# Fitting a minibinder to a GrpB family protein

A site that mixes charged and oily side chains poses a chemical problem: a binder must cover the nonpolar surface without stranding charges away from water. Our target, a GrpB family protein, presents such a mixture across helices, strands and loops.

Target sequence: MRLDRITITEYDVHWPALFEQQRRRVEPVLEPWLVRPVDHIGSTAVPGLPAKPIVDMVAVITDHRSVAGCFGELAAVGWVPAPEPGDDEARKHSWCYPSVEHRTHHLHVVEQASPGWRTWLAFRDHLRADPADRAEYARIKRELAAADDQDRPAYRAGKAPFITAVLSRLPAED

Starting minibinder, 70 residues: MKKIKLSPKKKKLLKKIKKKFNDPMALRLIEQIIAEYSIETAKELVPDFIKLYKKNPKMAVGLYEAFRNF

The predicted pose of the binder on its target:
Amino acid sequence: MRLDRITITEYDVHWPALFEQQRRRVEPVLEPWLVRPVDHIGSTAVPGLPAKPIVDMVAVITDHRSVAGCFGELAAVGWVPAPEPGDDEARKHSWCYPSVEHRTHHLHVVEQASPGWRTWLAFRDHLRADPADRAEYARIKRELAAADDQDRPAYRAGKAPFITAVLSRLPAED
Amino acid sequence: MKKIKLSPKKKKLLKKIKKKFNDPMALRLIEQIIAEYSIETAKELVPDFIKLYKKNPKMAVGLYEAFRNF
């Protein structure tokens, strides 16, 4: 049975190992297109941060169209296409593992020229370096999940003011 | 390219925004926000998105995924 509830768990020290496990499987497949090593992103990439237990991974690649040539091999190592709204405009392919219904991992395959992926890394790096913002973010997420653990859009929207404020303080990416 | 279908209330909100803001890339992202969230929530998110977009368009594009991944 799939849980539809928003479950915020304490930071799990095993999340980096889960990332590495899948990185070792997907990097060889993506290697001809990779611009940089696959990165661990999202809240599970921030030690000490409570999070939903879904490991987000980003692969920055040279060419959105030609990378589809390896998708049979991605499927062969157990990954499943999981398209998201906005993928096409972001020149991104979205995948999950091991299934849409019971995902433990997301993989974001994004073209280098797409502007958004640097923001994901910058936000991760900021939370890694700033204990006060990390603690405040944890508090916000717990409050949102406690108030309504079934409305995922409301949960995402409740986090938006904090995320926006942090990003507004960061230097321009150029 | 999938078309986004909006309820009448959501179409009205988008028209109101288009009267005050005319950047095609930003409007596509705003329409996605309006489509995904309730009208009440979209009214809260869109002004924040516009403010960040004017300051740093590249960072604002990444904001949408940050809501989902963090």

All structures and outcomes here are computed predictions, untested by experiment. Each step modifies the best design so far, called the parent.

## Step 1: p.Phe67Gln

The p.Phe67Gln variant, set against the parent, is predicted to be an equivalent binder. In the binder's fourth helix, glutamine gives up the ring's contact with target Ile163 but keeps Ala160 and a backbone hydrogen bond to Lys159, which may suffice. The parent stays.

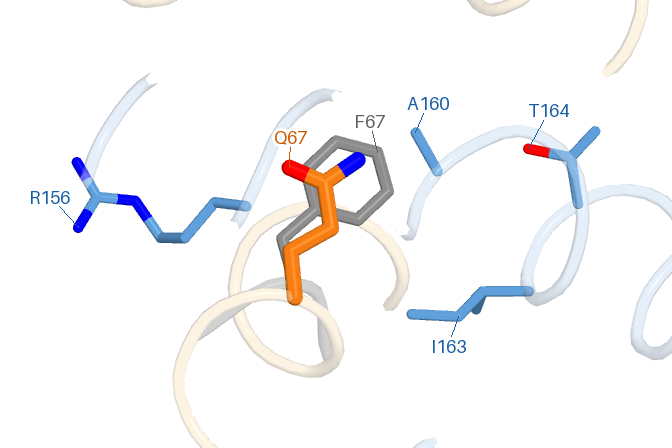
The p.Phe67Gln replacement, old side chain gray and new orange, with target Arg156, Ala160, Ile163 and Thr164 in blue. These views use one predicted model apiece and draw its polar contacts as dashes; the discussion ignores those that don't recur across predictions.

## Step 2: p.Lys55Gln, p.Lys58Arg, p.Phe67Gln

The combination p.Lys55Gln, p.Lys58Arg and p.Phe67Gln is worth a look, because it hardly moves predicted binding. Binder Gln55 loses lysine's hydrogen bond to the target Ser168 backbone, and Gln67 again gives up target Ile163. Binder Arg58 still touches target Pro115 but approaches the like-charged Arg118. Nothing carries forward.

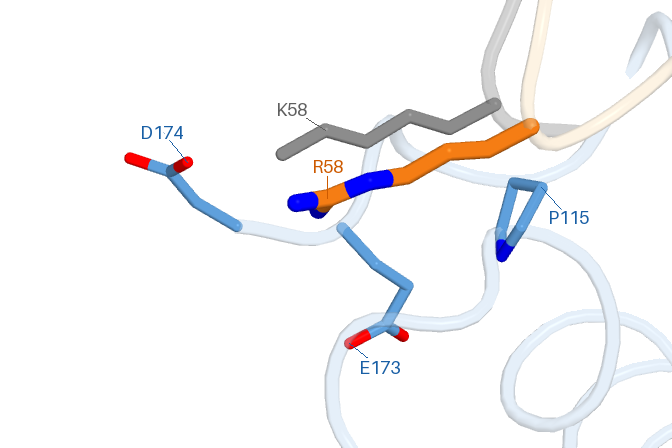
The p.Lys58Arg replacement with target Pro115, Glu173 and Asp174.

## Step 3: p.Met59Leu, p.Asn69His

The binder is changed by p.Met59Leu and p.Asn69His, with no net effect on predicted binding. In helix 4, Leu59 keeps target Thr119 and trades Leu167 for Leu170. In the binder's tail, His69 meets target Ile41, His108 and Trp120 but loses a backbone hydrogen bond with Ser43. Gains and losses may cancel, and the parent stays.

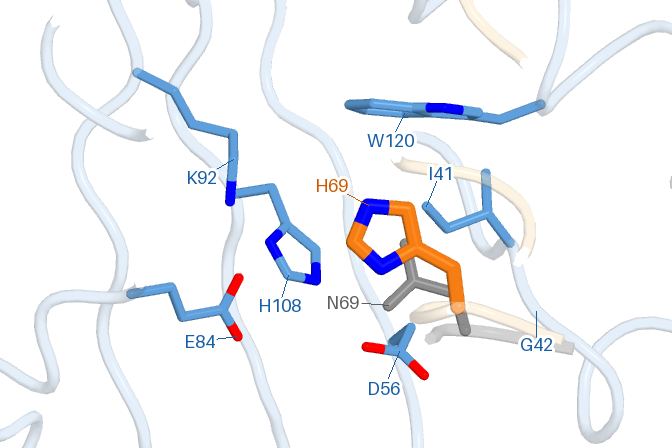
The p.Asn69His replacement with target Ile41, Asp56, His108 and Trp120.

## Step 4: p.Thr41Met, p.Asp48Arg, p.Lys58His

For p.Thr41Met, p.Asp48Arg and p.Lys58His, the computed binding outlook is neutral. On binder helix 3, Met41 settles against target Ala157, while Arg48, like the aspartate before it, only grazes the target. Binder His58 preserves the contact with target Pro115. None is adopted.

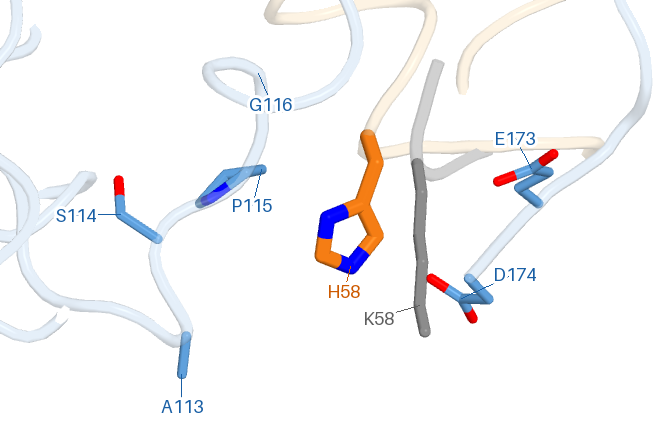
The p.Lys58His replacement with target Ser114, Pro115 and Gly116.

## Step 5: p.Phe70Met

The p.Phe70Met variant is predicted to be a far stronger binder than the parent. The binder's terminal phenylalanine lies against target Gly42, Trp120, Phe123, Arg124 and Tyr137. Methionine keeps Trp120 and Phe123, reaches Thr119 and Ile163, and moves its backbone hydrogen bonding to target Lys159.

The whole binder shifts, bringing its Thr41 and Glu44 onto target Pro161. A flexible nonpolar chain plausibly fits these largely hydrophobic surroundings in a way the rigid ring cannot. This becomes the parent.

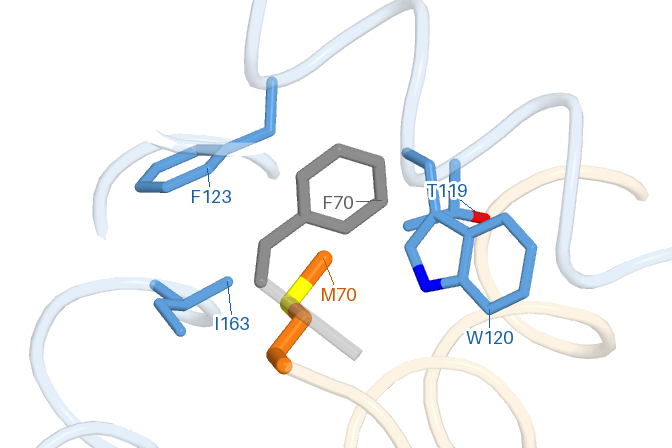
The p.Phe70Met replacement, old binder superimposed on the new pose, with target Thr119, Trp120, Phe123 and Ile163.

## Step 6: p.Leu45Val, p.Phe49Arg, p.Ala66Val

Set against the parent, the p.Leu45Val, p.Phe49Arg and p.Ala66Val variant is predicted to bind far more weakly. The binder's shorter Val45 loses leucine's packing against target Ala160 and Thr164, and Arg49 makes little contact. In helix 4, Val66 reaches target Phe123 and Leu167 but loses alanine's backbone hydrogen bond to Trp120. The binder shifts, perhaps pushed by that extra bulk. All are dropped.

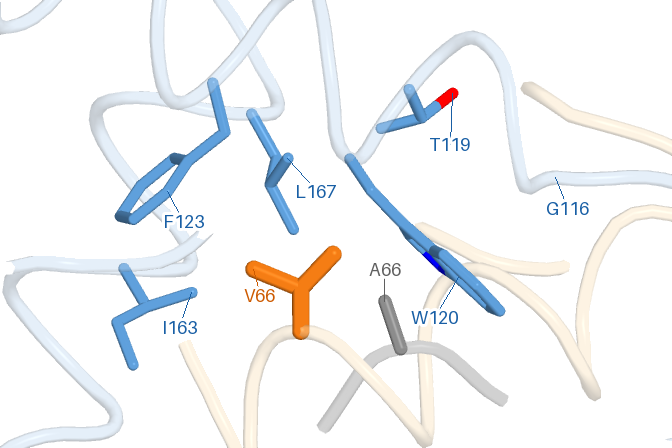
The p.Ala66Val replacement with target Thr119, Trp120, Phe123 and Leu167.

## Step 7: p.Tyr37His, p.Glu44Met, p.Met59Asn

The set p.Tyr37His, p.Glu44Met and p.Met59Asn deserves a look, because it severely impairs predicted binding. The variant cannot be placed reliably, so its contacts are unknown. The parent's Met59 rests on target Thr119, Ala122 and Leu167, a mostly nonpolar patch that probably suits asparagine poorly, though the other replacements may contribute. The parent stays.

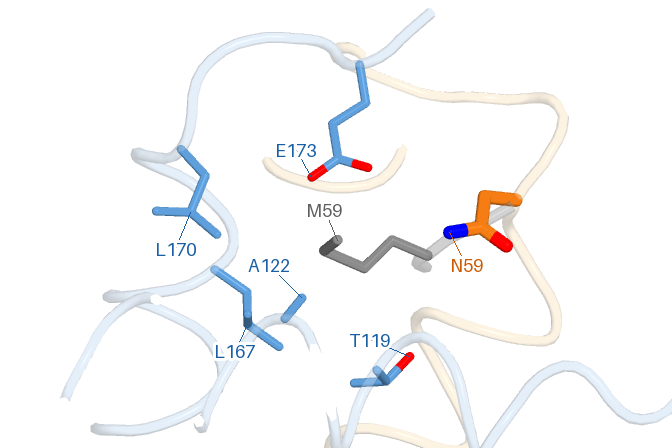
The p.Met59Asn replacement, overlaid on the parent's pose, with target Thr119, Ala122 and Leu167.

## Step 8: p.Glu44Val, p.Asp48Glu, p.Lys55Ile

The binder receives p.Glu44Val, p.Asp48Glu and p.Lys55Ile, and what follows is a large loss in predicted binding. These helix 3 positions now only skim the target, and the pose changes. Isoleucine's hydrocarbon side chain cannot reproduce lysine's hydrogen bonds to the target backbone at Ser168 and Leu170, which may be part of the cost. The set is discarded.

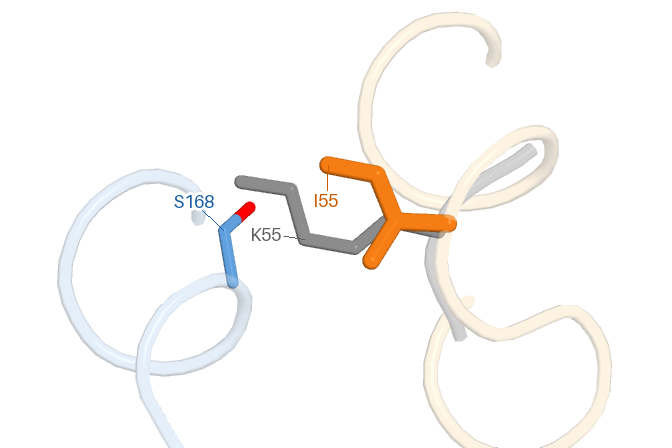
The p.Lys55Ile replacement, old binder superimposed on the new pose, with target Ser168.

## Step 9: p.Tyr37Gln

For p.Tyr37Gln, the computed binding outlook is negative. From a binder loop, tyrosine covers target Ala157 and Ala160, whereas glutamine reaches only Ala157. Binder Ala66 also loses its backbone hydrogen bond to target Trp120. A broad ring probably covers these small side chains better, and tyrosine stays.

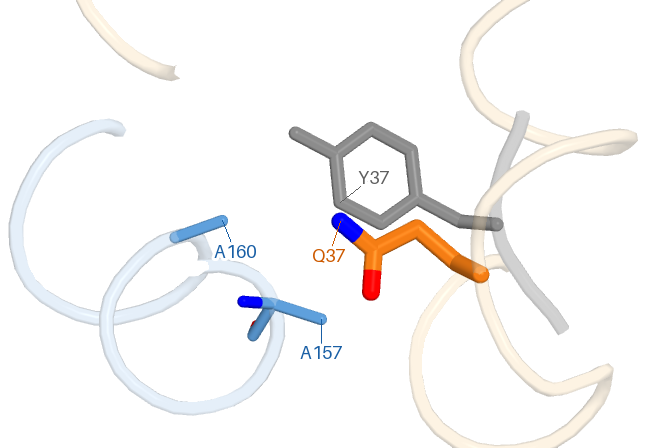
The p.Tyr37Gln replacement with target Ala157 and Ala160.

## Step 10: p.Ile17Phe, p.Asp48Thr, p.Leu52Ala

The p.Ile17Phe, p.Asp48Thr and p.Leu52Ala variant is predicted to be a far weaker binder than the parent, and has no dependable placement. In the parent, Asp48 touches target Thr164 and Ala165, Leu52 covers target Leu167 and Ser168, and Ile17 in helix 1 makes no lasting target contact. Trimming the helix 3 side chains may remove needed packing. None is kept.

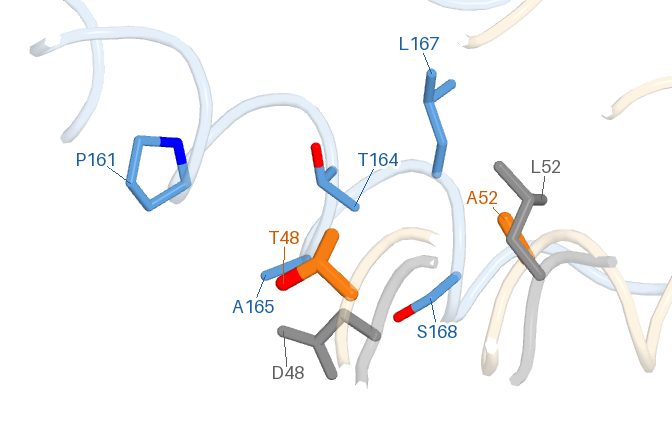
The p.Asp48Thr and p.Leu52Ala replacements, overlaid on the parent's pose, with target Thr164, Ala165, Leu167 and Ser168.

## Step 11: p.Leu52Trp

The p.Leu52Trp variant, set against the parent, is predicted to be a far weaker binder. This replacement alone leaves the complex without a convincing arrangement. Tryptophan is probably too large for leucine's place against target Leu167 and Ser168, suggesting that hydrophobicity is not enough. Leucine stays.

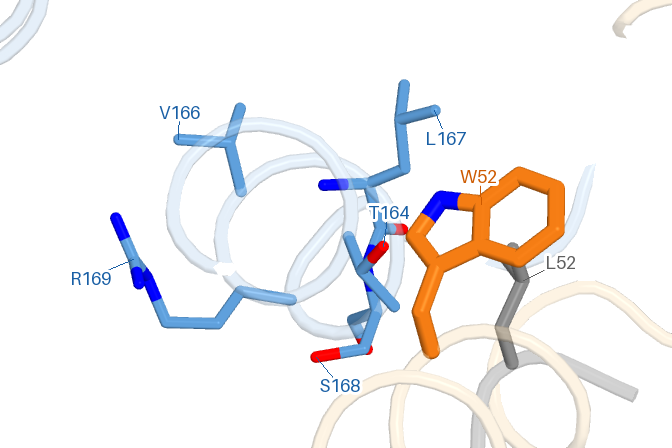
The p.Leu52Trp replacement, overlaid on the parent's pose, with target Thr164, Leu167 and Ser168.

## Step 12: p.Arg28Gln, p.Glu44Gln, p.Asn69His

The combination p.Arg28Gln, p.Glu44Gln and p.Asn69His is worth a look, because it improves predicted binding. Binder His69 keeps asparagine's contact with target Trp120, adds His108, and hydrogen bonds to Glu84 and Lys92. Its ring can both donate and accept hydrogen bonds, which may suit these opposite charges.

Binder position 28 stays off the target, and Gln44 loosens against target Pro161. Histidine is thus the likeliest contributor, though it is not isolated and brings no net gain in step 3, before the pose shift. All three carry forward.

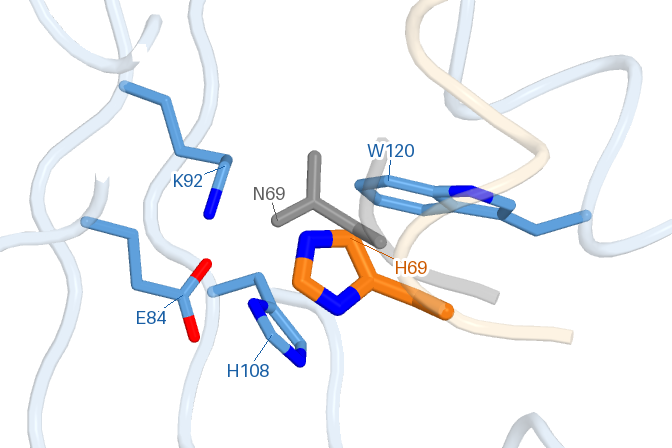
The p.Asn69His replacement with target Glu84, Lys92, His108 and Trp120.

## Step 13: p.Met59Leu, p.Leu63Phe

The binder is changed by p.Met59Leu and p.Leu63Phe, and what follows is enhanced predicted binding. Binder Leu59 retains target Thr119, Ala122 and Leu167 and adds Leu170. Binder Phe63 extends the contact with target Thr164 to Ile163. Helix 4 seems to fill this nonpolar surface more fully, while binder Tyr37 gains a hydrogen bond to target Arg156. Both replacements are kept, and their effects cannot be separated.

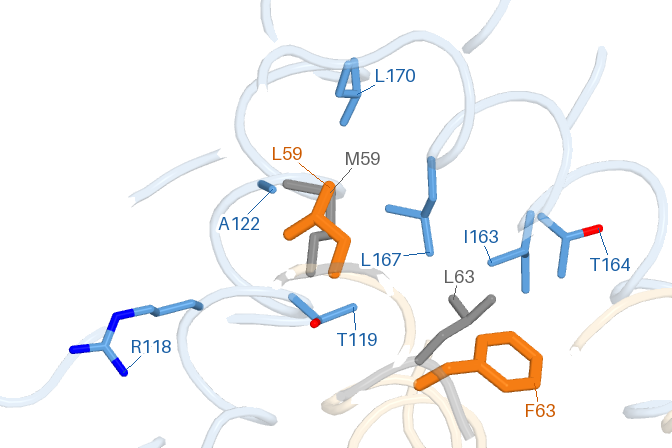
The p.Met59Leu and p.Leu63Phe replacements with target Thr119, Ile163, Thr164, Leu167 and Leu170.

## Step 14: p.Gln32Ile, p.Asp48Lys, p.Ala66Ile

For p.Gln32Ile, p.Asp48Lys and p.Ala66Ile, the computed binding outlook is strongly negative. In binder helix 2, Ile32 trades target Glu89 for Pro85. Binder Lys48 only brushes target Ala160, Pro161 and Thr164, where aspartate sits snugly. Binder Ile66 adds target Phe123, Ile163 and Leu167, but extra contacts could reflect crowding. The parent stays.

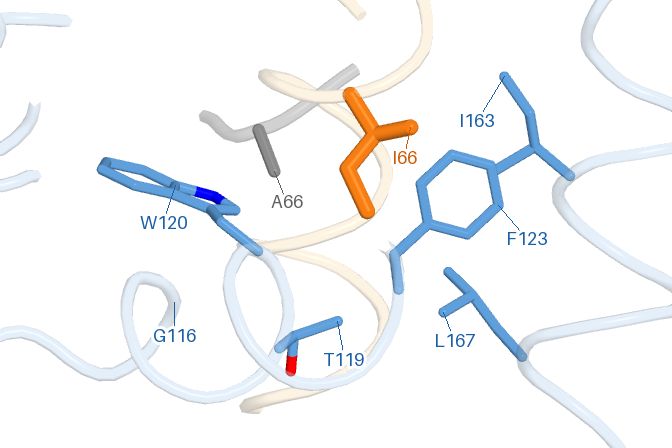
The p.Ala66Ile replacement with target Trp120, Phe123, Ile163 and Leu167.

## Step 15: p.Gln32Ile, p.Val61Tyr, p.Ala66Asn

The p.Gln32Ile, p.Val61Tyr and p.Ala66Asn variant is predicted to be a far weaker binder than the parent. Binder Ile32 and Tyr61 preserve contact with target Glu89 and Pro115, respectively. Binder Asn66 touches target Ile163 but loses alanine's hold on Thr119 and Trp120, including the backbone hydrogen bond. Size at position 66 is again a suspect, and nothing is kept.

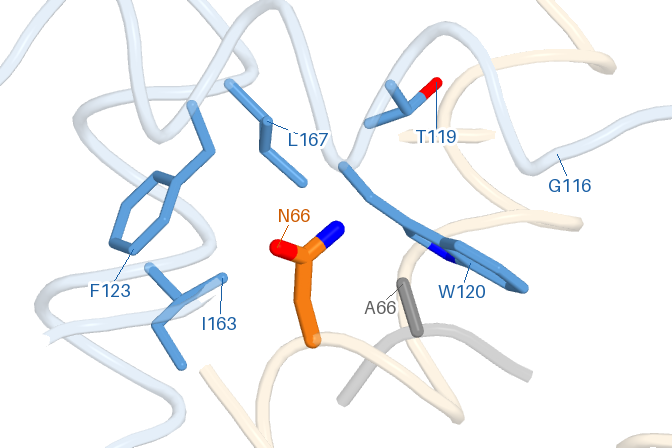
The p.Ala66Asn replacement with target Thr119, Trp120 and Ile163.

## Step 16: p.Leu45Val, p.Leu52His, p.Met70Leu

Set against the parent, the p.Leu45Val, p.Leu52His and p.Met70Leu variant is predicted to bind far more weakly. No trustworthy complex emerges to explain why. Histidine may fit poorly against target Leu167, branched leucine may not follow methionine's path beside target Phe123 and Ile163, and valine may fall short of target Ala157. The parent stays.

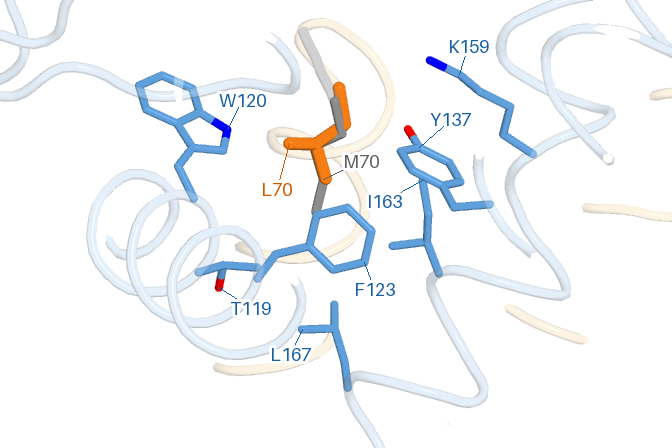
The p.Met70Leu replacement, overlaid on the parent's pose, with target Thr119, Phe123, Tyr137 and Ile163.

## The resulting design

The best design comes from step 13 and is predicted to bind far better than the start, with a confidently modelled interface. It carries p.Arg28Gln, p.Glu44Gln, p.Met59Leu, p.Leu63Phe, p.Asn69His and p.Phe70Met.

Final sequence: MKKIKLSPKKKKLLKKIKKKFNDPMALQLIEQIIAEYSIETAKQLVPDFIKLYKKNPKLAVGFYEAFRHM

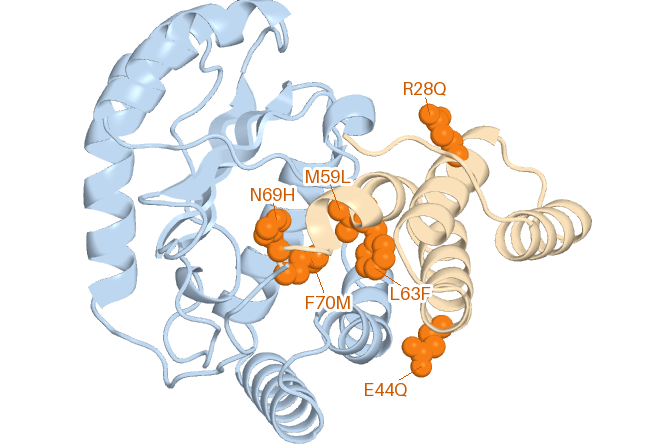
The final complex, target pale blue and binder pale orange, with side chains that differ from the start as orange spheres.

## What this target wants

The predictions favor well-fitted nonpolar side chains against target Thr119, Phe123, Ile163 and Leu167. The binder's flexible Met70 has the clearest support, followed by Leu59 and Phe63 as a pair. Around this core, they favor a binder with a medium-sized Leu52, an aromatic Tyr37 and, probably, a hydrogen-bonding His69, which in the final model engages target Asp56 and Glu84.

They disfavor phenylalanine at binder position 70, tryptophan at 52 and glutamine at 37. With less certainty, because the replacements come in groups, they also argue against enlarging Ala66, shrinking Leu45 or Leu52, putting polar side chains at 52 or 59, and replacing Asp48 once it rests against the target.